Biochemist: A leucine one step from the target's C terminus marks this site, which also includes a glutamate and glutamine pair on a helix. The target is an exonuclease domain-containing protein from the Bacteroidota/Chlorobiota group.

Its sequence is: MSGKPYFLVIDFEATCWEGESQADQRADQEMIEIGCVVVDKDSTDILNKFSSFVRPVRYPLLSDYCSALTGITQTDVDTAPTFPYALGMMVDQLGNPLDYLFCSWGEFDRYLLRSACRYHRVPYPFDDGHLDLKPLFSEQVSGRNVPMQRALDMLGIPYKGQLHRALDDAQHIALILKEMLA

The starting design, a 64-residue minibinder, is: SLAERLAALRARHFELGRQKLRAMLDGDSEAQRARIASLARQIGEVKEEIFEVEEEMKRERRRQ

Computed backbone of the complex, before any changes:
Amino acid sequence: MSGKPYFLVIDFEATCWEGESQADQRADQEMIEIGCVVVDKDSTDILNKFSSFVRPVRYPLLSDYCSALTGITQTDVDTAPTFPYALGMMVDQLGNPLDYLFCSWGEFDRYLLRSACRYHRVPYPFDDGHLDLKPLFSEQVSGRNVPMQRALDMLGIPYKGQLHRALDDAQHIALILKEMLA
Amino acid sequence: SLAERLAALRARHFELGRQKLRAMLDGDSEAQRARIASLARQIGEVKEEIFEVEEEMKRERRRQ
């Protein structure tokens, strides 16, 4: 955790199905979009961005619920790289993933990344460090875990972009991180 | 006023949280662990004060 020059703020979108609990469905969920931003640890400036759609292989047809929630179409995922190639493109842009502290809003993104790496038999790119901003924001501000949108509201930060799109969400999580460090 | 005190306590809570997050990011030495523990105690104390002020504000509203 310490000594890393950058945060990598990541948000993933995943396949999902209406009427299923998170516990029941997460074993079957596959990544369909990566969005991340590089944040300088000292200045908190956004230095770089990456996004990609990801083609799911176990359950390649998106539910109507998933498409409505995310705005991601079947064509978007059908023309996308598979997870190993999408991850490889991200890692190539980063250079050395160990220079980055993986940050997310909640634990699901870390679970999903580890699950995808295990399924596709590719190395997990980060060390064991992870900064989950949701409980940290609870401790510093809200008193309880809150969704990202509520945290933005509490900080007076308007949402600009398309909700439930990975890069737009990652950019707003980075704004929350900047306020938490200011 | 109770409202002014609450705003001040919330500002202090936010600042202590910022300091703790910064300390967590700077390392895991014995000194940093001690600083993190001290900040966690101060956060707990300010959260208790916030709770007490909020309860008193609720009681005052009921008297009016």

How do they meet?

Structural biologist: Every structure and binding effect here is inferred by computation, not observed. The binder lays its first helix across the site. Its His13, Phe14 and Lys20 meet the target's stretch from Glu139 to Val141, while its Arg18, Leu21 and Arg22 gather around that target leucine, Leu181. Further along, its Met24 and Leu25 reach target Leu136 and Phe7, respectively.

Biochemist: Each trial alters the working design, the best one so far. What does F14D do?

Structural biologist: It scores far below the start. Binder Phe14 rests against target Gln140 and Val141, and its backbone hydrogen-bonds to Gln140. With aspartate, no reliable binding arrangement emerges. A short, charged side chain probably cannot replace the ring's broad nonpolar surface.

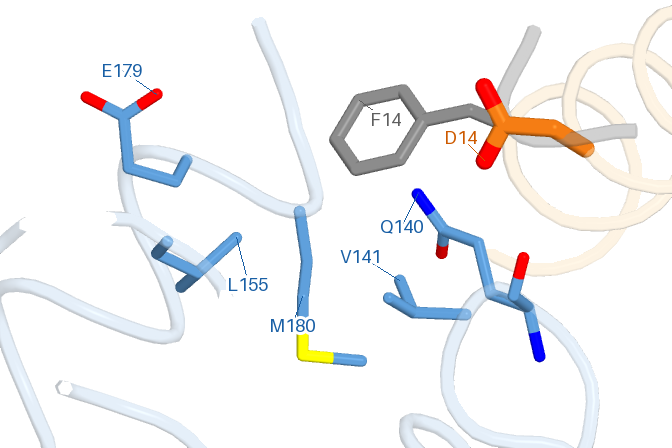
F14D near target Gln140 and Val141, with the old side chain in gray, the new one in orange and target residues in blue. These views use one predicted model apiece and draw its polar contacts as dashes; the description keeps to bonds found in a majority of the models.

Biochemist: What about R18F, one helical turn along?

Structural biologist: That ranks far lower. Binder Arg18 lies against target Leu181 and Ala182, and the phenylalanine variant cannot be placed with confidence. Arginine's flexible stem and charged tip may suit the end of the target chain better than a rigid ring does.

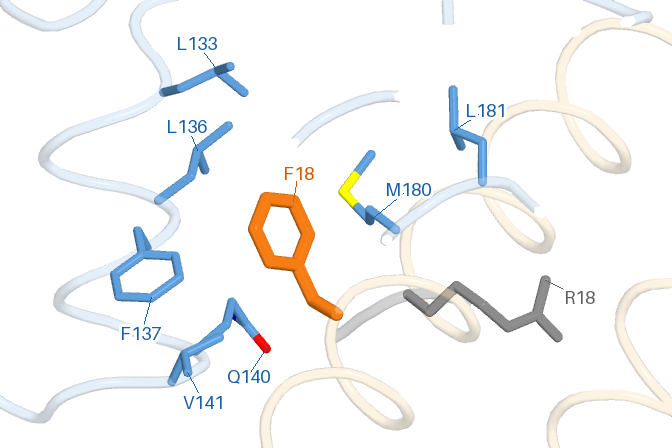
R18F with target residues including Gln140, Met180 and Leu181.

Biochemist: L25M exchanges one hydrophobic residue for another. How does it fare?

Structural biologist: It is predicted to bind much more weakly. Binder Leu25 sits against target Phe7, with its backbone hydrogen-bonded to target Lys41. Methionine leaves the docking uncertain, which suggests that leucine's compact, branched shape matters as well as its hydrophobicity.

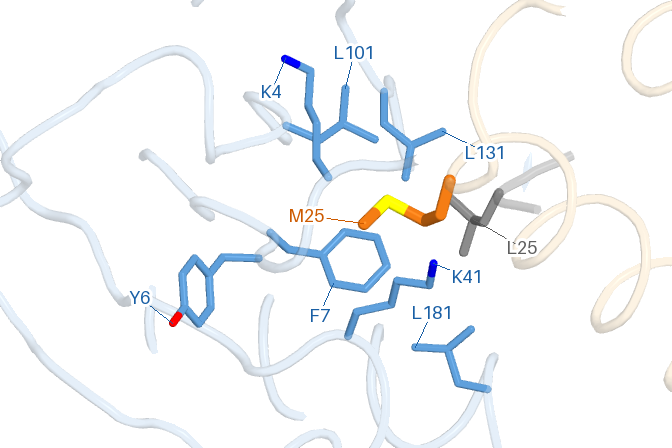
L25M among target residues including Phe7, Lys41 and Leu101.

Biochemist: And an aromatic residue there, L25Y?

Structural biologist: It scores far below the working design. A ring might in principle stack on target Phe7, leucine's partner, but no dependable complex is predicted. Tyrosine may be the wrong shape for the space.

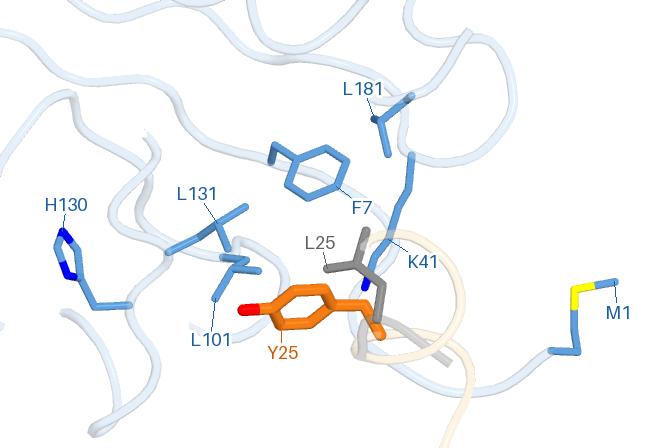
L25Y with target Phe7, Lys41 and Leu131 among its neighbours.

Biochemist: What comes of the double mutation E4A/G17V?

Structural biologist: The pair ranks lower. Binder position 4 has no lasting target contact as either glutamate or alanine. Binder Gly17 only grazes target Gln140, whereas valine presses against both Glu139 and Gln140.

The neighbours shift too. Binder Arg18 gains a hydrogen bond to the backbone of target Ala182, and binder Leu21 trades target Leu181 for Leu136. Binder Lys20 and Met24 lose their packing against target Glu139 and Leu136, respectively. Valine may unsettle the helix's seating, but this trial cannot separate the two mutations.

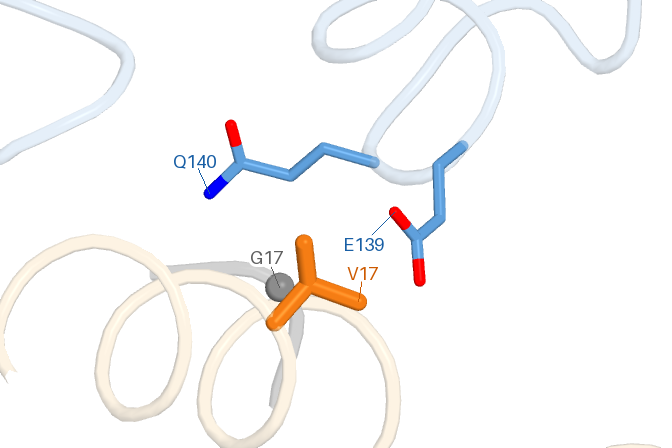
G17V beside target Glu139 and Gln140.

Biochemist: How does R18Y compare?

Structural biologist: Predicted binding is much weaker. Arginine's contacts with target Leu181 and Ala182 give way to a complex too uncertain to interpret. As with phenylalanine, a neutral ring seems a poor substitute, even with a polar hydroxyl added.

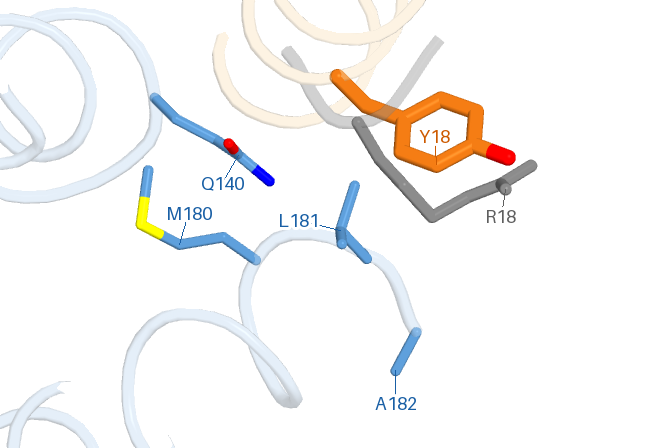
R18Y near target Met180, Leu181 and Ala182.

Biochemist: What happens with F14V?

Structural biologist: It ranks far lower, and the binder has no trustworthy placement. Valine is nonpolar but probably too short to cover target Gln140 and Val141 as phenylalanine does. Like aspartate, it is also less favorable in a helix.

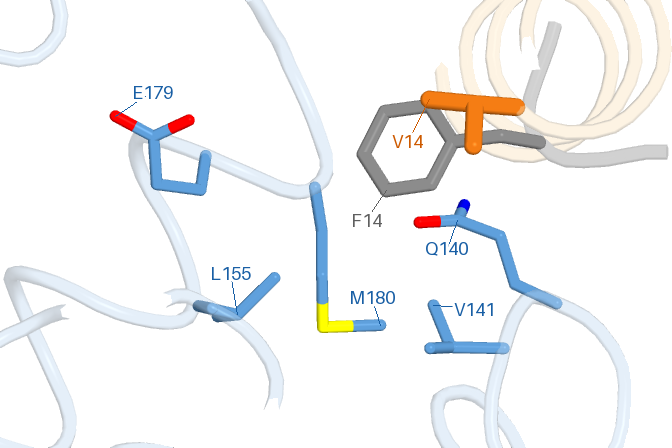
F14V with target residues including Gln140, Val141 and Met180.

Biochemist: And L25F?

Structural biologist: This scores far below the working design. No convincing arrangement replaces leucine's fit against target Phe7. Since phenylalanine lacks tyrosine's hydroxyl, that group alone is unlikely to explain the L25Y result.

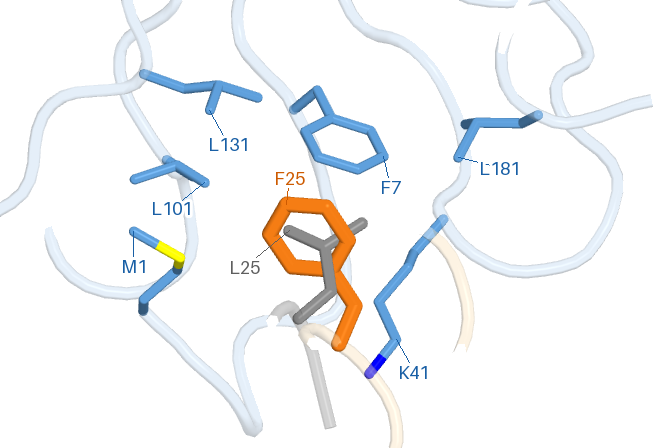
L25F near target Phe7, Lys41 and Leu101.

Biochemist: L25D puts a charge at the same position. What is the result?

Structural biologist: It is predicted to bind far more weakly. One could imagine aspartate pairing with target Lys41, but there is no reliable structure to support that, and it sacrifices the nonpolar surface that meets target Phe7. The substitutions together suggest a need for both leucine's shape and its hydrophobicity. The start remains the working design.

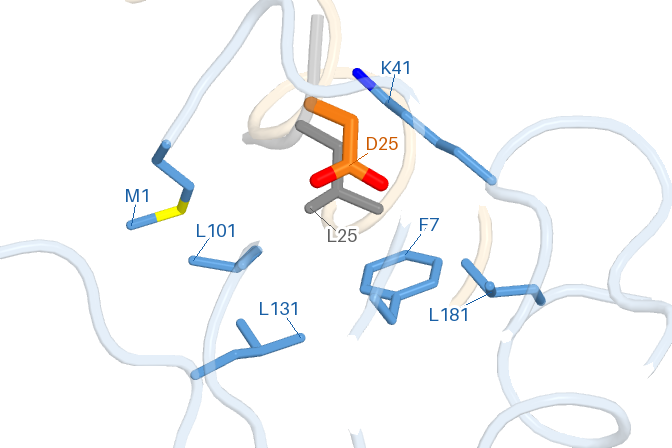
L25D laid onto the earlier design's pose, near target Phe7 and Lys41.

Biochemist: What does G17N do?

Structural biologist: It ranks higher and becomes the working design. Where glycine hardly reaches target Gln140, asparagine lies against both Glu139 and Gln140. Binder Arg18 gains hydrogen bonds to the target backbone at Leu181 and Ala182, and binder Arg22 gains one at Lys41. In exchange, binder His13 loses its bond to the backbone of target Glu139, and binder Lys20 and Met24 lose their packing on target Glu139 and Leu136.

Valine reaches the same target pair, so filling the gap may not be enough. A polar amide plausibly suits these polar neighbours better, though the accompanying E4A clouds that comparison.

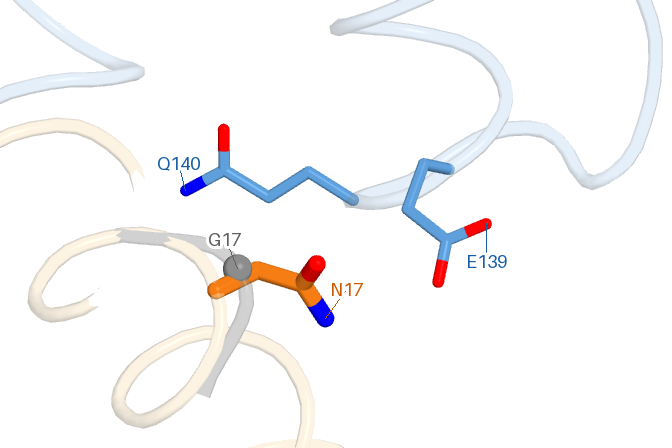
G17N beside target Glu139 and Gln140.

Biochemist: With Asn17 in the binder, how does H13E fare?

Structural biologist: It scores far below the new working design. Binder His13 now leans on target Gln140, whereas glutamate only brushes target Glu139. The hydrogen bond from binder Phe14's backbone to Gln140 disappears, as do binder Arg22's bonds to the target backbone at Lys41 and Asp42. Repulsion between the two glutamates may be displacing the helix.

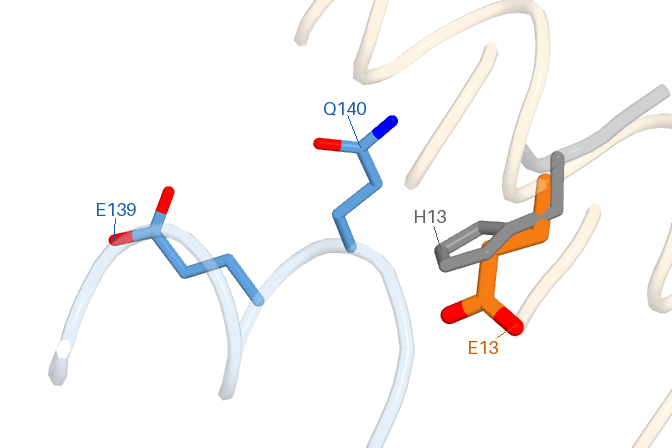
H13E with target Glu139 and Gln140.

Biochemist: What about R22W/D26N?

Structural biologist: The pair is predicted to bind more tightly, and both mutations are carried forward. Binder Arg22 touches target Leu181 and bonds to the backbone of Lys41 and Asp42. Tryptophan instead lies against both Lys41 and Leu181 and hydrogen-bonds to the Leu181 backbone, a bond that binder Arg18 gives up. At binder position 26, aspartate's salt bridge with target Lys41 becomes a hydrogen bond from asparagine.

The broad indole may help by covering the nonpolar parts of lysine and leucine, but neither mutation can be credited alone.

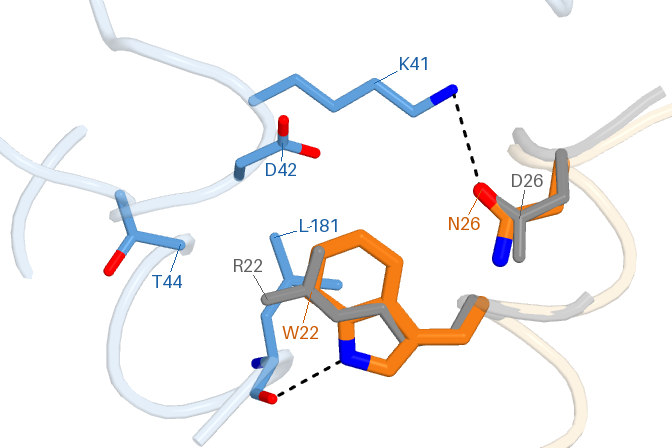
R22W/D26N near target Lys41, Asp42 and Leu181.

Biochemist: K47H lies in the binder's second helix. What is its effect?

Structural biologist: It ranks far lower. Neither lysine nor histidine holds a consistent target contact in this comparison, although binder His13 loses its packing against target Gln140. The contacts do not explain so large a drop.

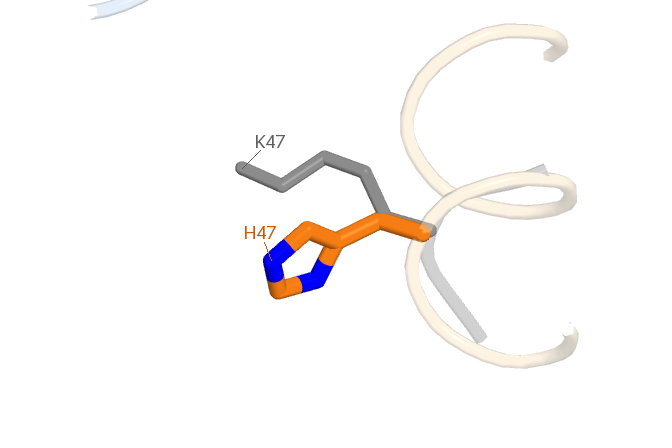
K47H, with no target residue close enough to be drawn.

Biochemist: Back in the first helix, what does F14Y give?

Structural biologist: It scores below the working design. Tyrosine keeps the packing against target Gln140 and Val141 and adds a hydrogen bond to the backbone of target Glu179. However, its own backbone no longer bonds to Gln140, and binder Arg18 loses its packing on target Ala182. Accommodating the hydroxyl may shift the helix, so that the new bond costs more than it brings.

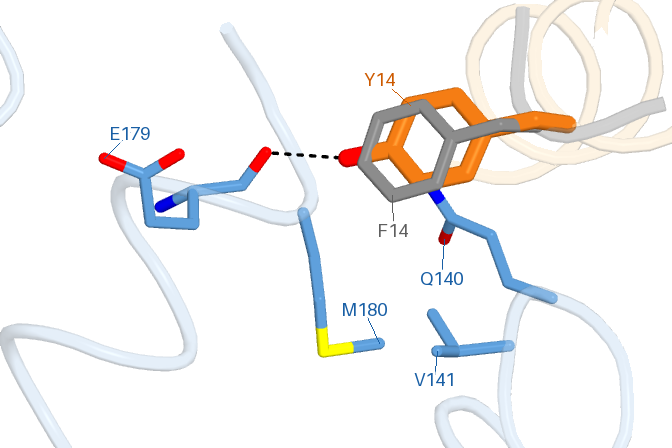
F14Y among target Gln140, Val141, Glu179 and Met180.

Biochemist: And H13N?

Structural biologist: That scores above the working design and is kept. Histidine rests against target Gln140, while asparagine hydrogen-bonds to the target backbone at Glu139 and Gln140. Binder Asn17 also gains a bond to the Glu139 backbone. A small, neutral amide can donate hydrogen bonds to backbone carbonyls, which a charged glutamate cannot, and that may explain their opposite outcomes.

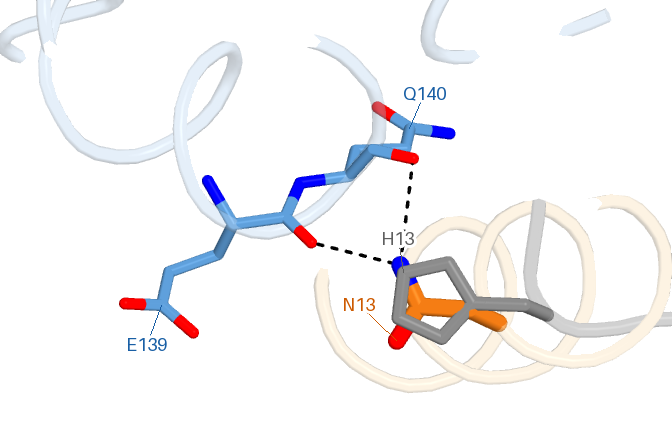
H13N beside target Glu139 and Gln140.

Biochemist: How does R18N/N26Q turn out?

Structural biologist: It is predicted to bind much more weakly. Binder Asn18 replaces arginine's packing with hydrogen bonds to the target backbone at Met180, Leu181 and Ala182. Binder Gln26 loses the bond to target Lys41 and only skims target Ser2, while binder Leu25 loses a contact with target Met1. The new bonds apparently do not make up for these losses, though either mutation could be responsible.

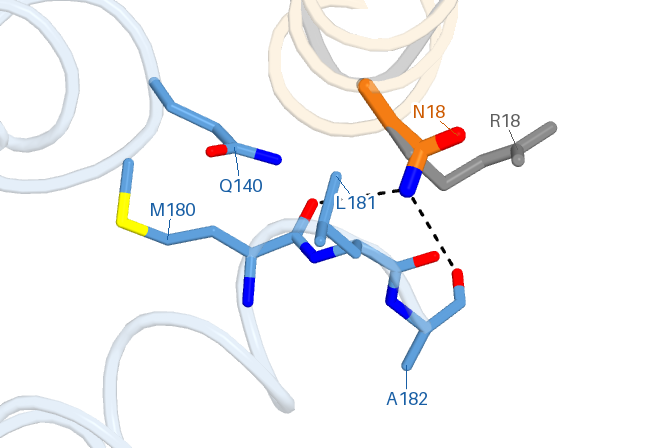
R18N near target Met180, Leu181 and Ala182.

Biochemist: Which design is best overall?

Structural biologist: The one carrying H13N/G17N/R22W/D26N. It ranks far higher than the start, and its interface is predicted with confidence.

Its sequence is: SLAERLAALRARNFELNRQKLWAMLNGDSEAQRARIASLARQIGEVKEEIFEVEEEMKRERRRQ

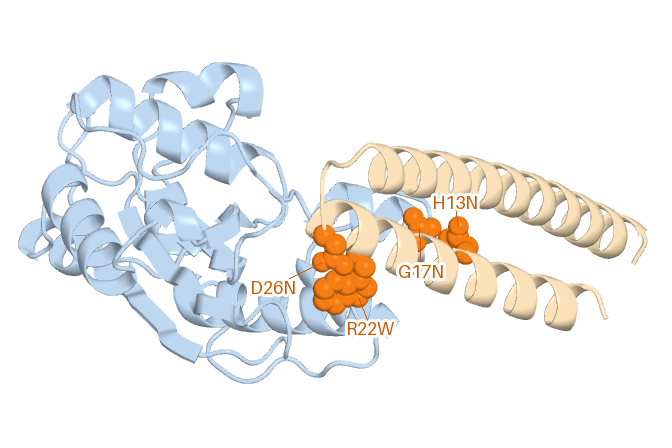
The whole final complex, with the target in pale blue, the binder in pale orange and the H13N/G17N/R22W/D26N side chains as orange spheres.

Biochemist: So what does this target want from a binder?

Structural biologist: The predictions favor a helix that combines small amides with closely fitted packing residues. Facing target Glu139 and Gln140, they favor asparagine at binder positions 13 and 17, bonding to the target backbone, with binder Phe14 covering Gln140 and Val141.

Around target Leu181, the favored design has the long, flexible Arg18, the unvaried Leu21 and the broad Trp22. That tryptophan is supported only together with binder Asn26, and both meet target Lys41. Against target Phe7, binder Leu25 is preferred to every alternative tried. Binder Lys47 is also worth keeping, and in the final model it forms a salt bridge with target Glu139.

On the binder, the predictions argue against acidic residues at 13, 14 or 25, rings at 18 or 25, methionine at 25, valine or tyrosine at 14, and histidine at 47. They also disfavor the pairs E4A/G17V and R18N/N26Q. Extra hydrogen bonds appear most useful when the packing of binder Phe14, Arg18 and Leu25 stays intact.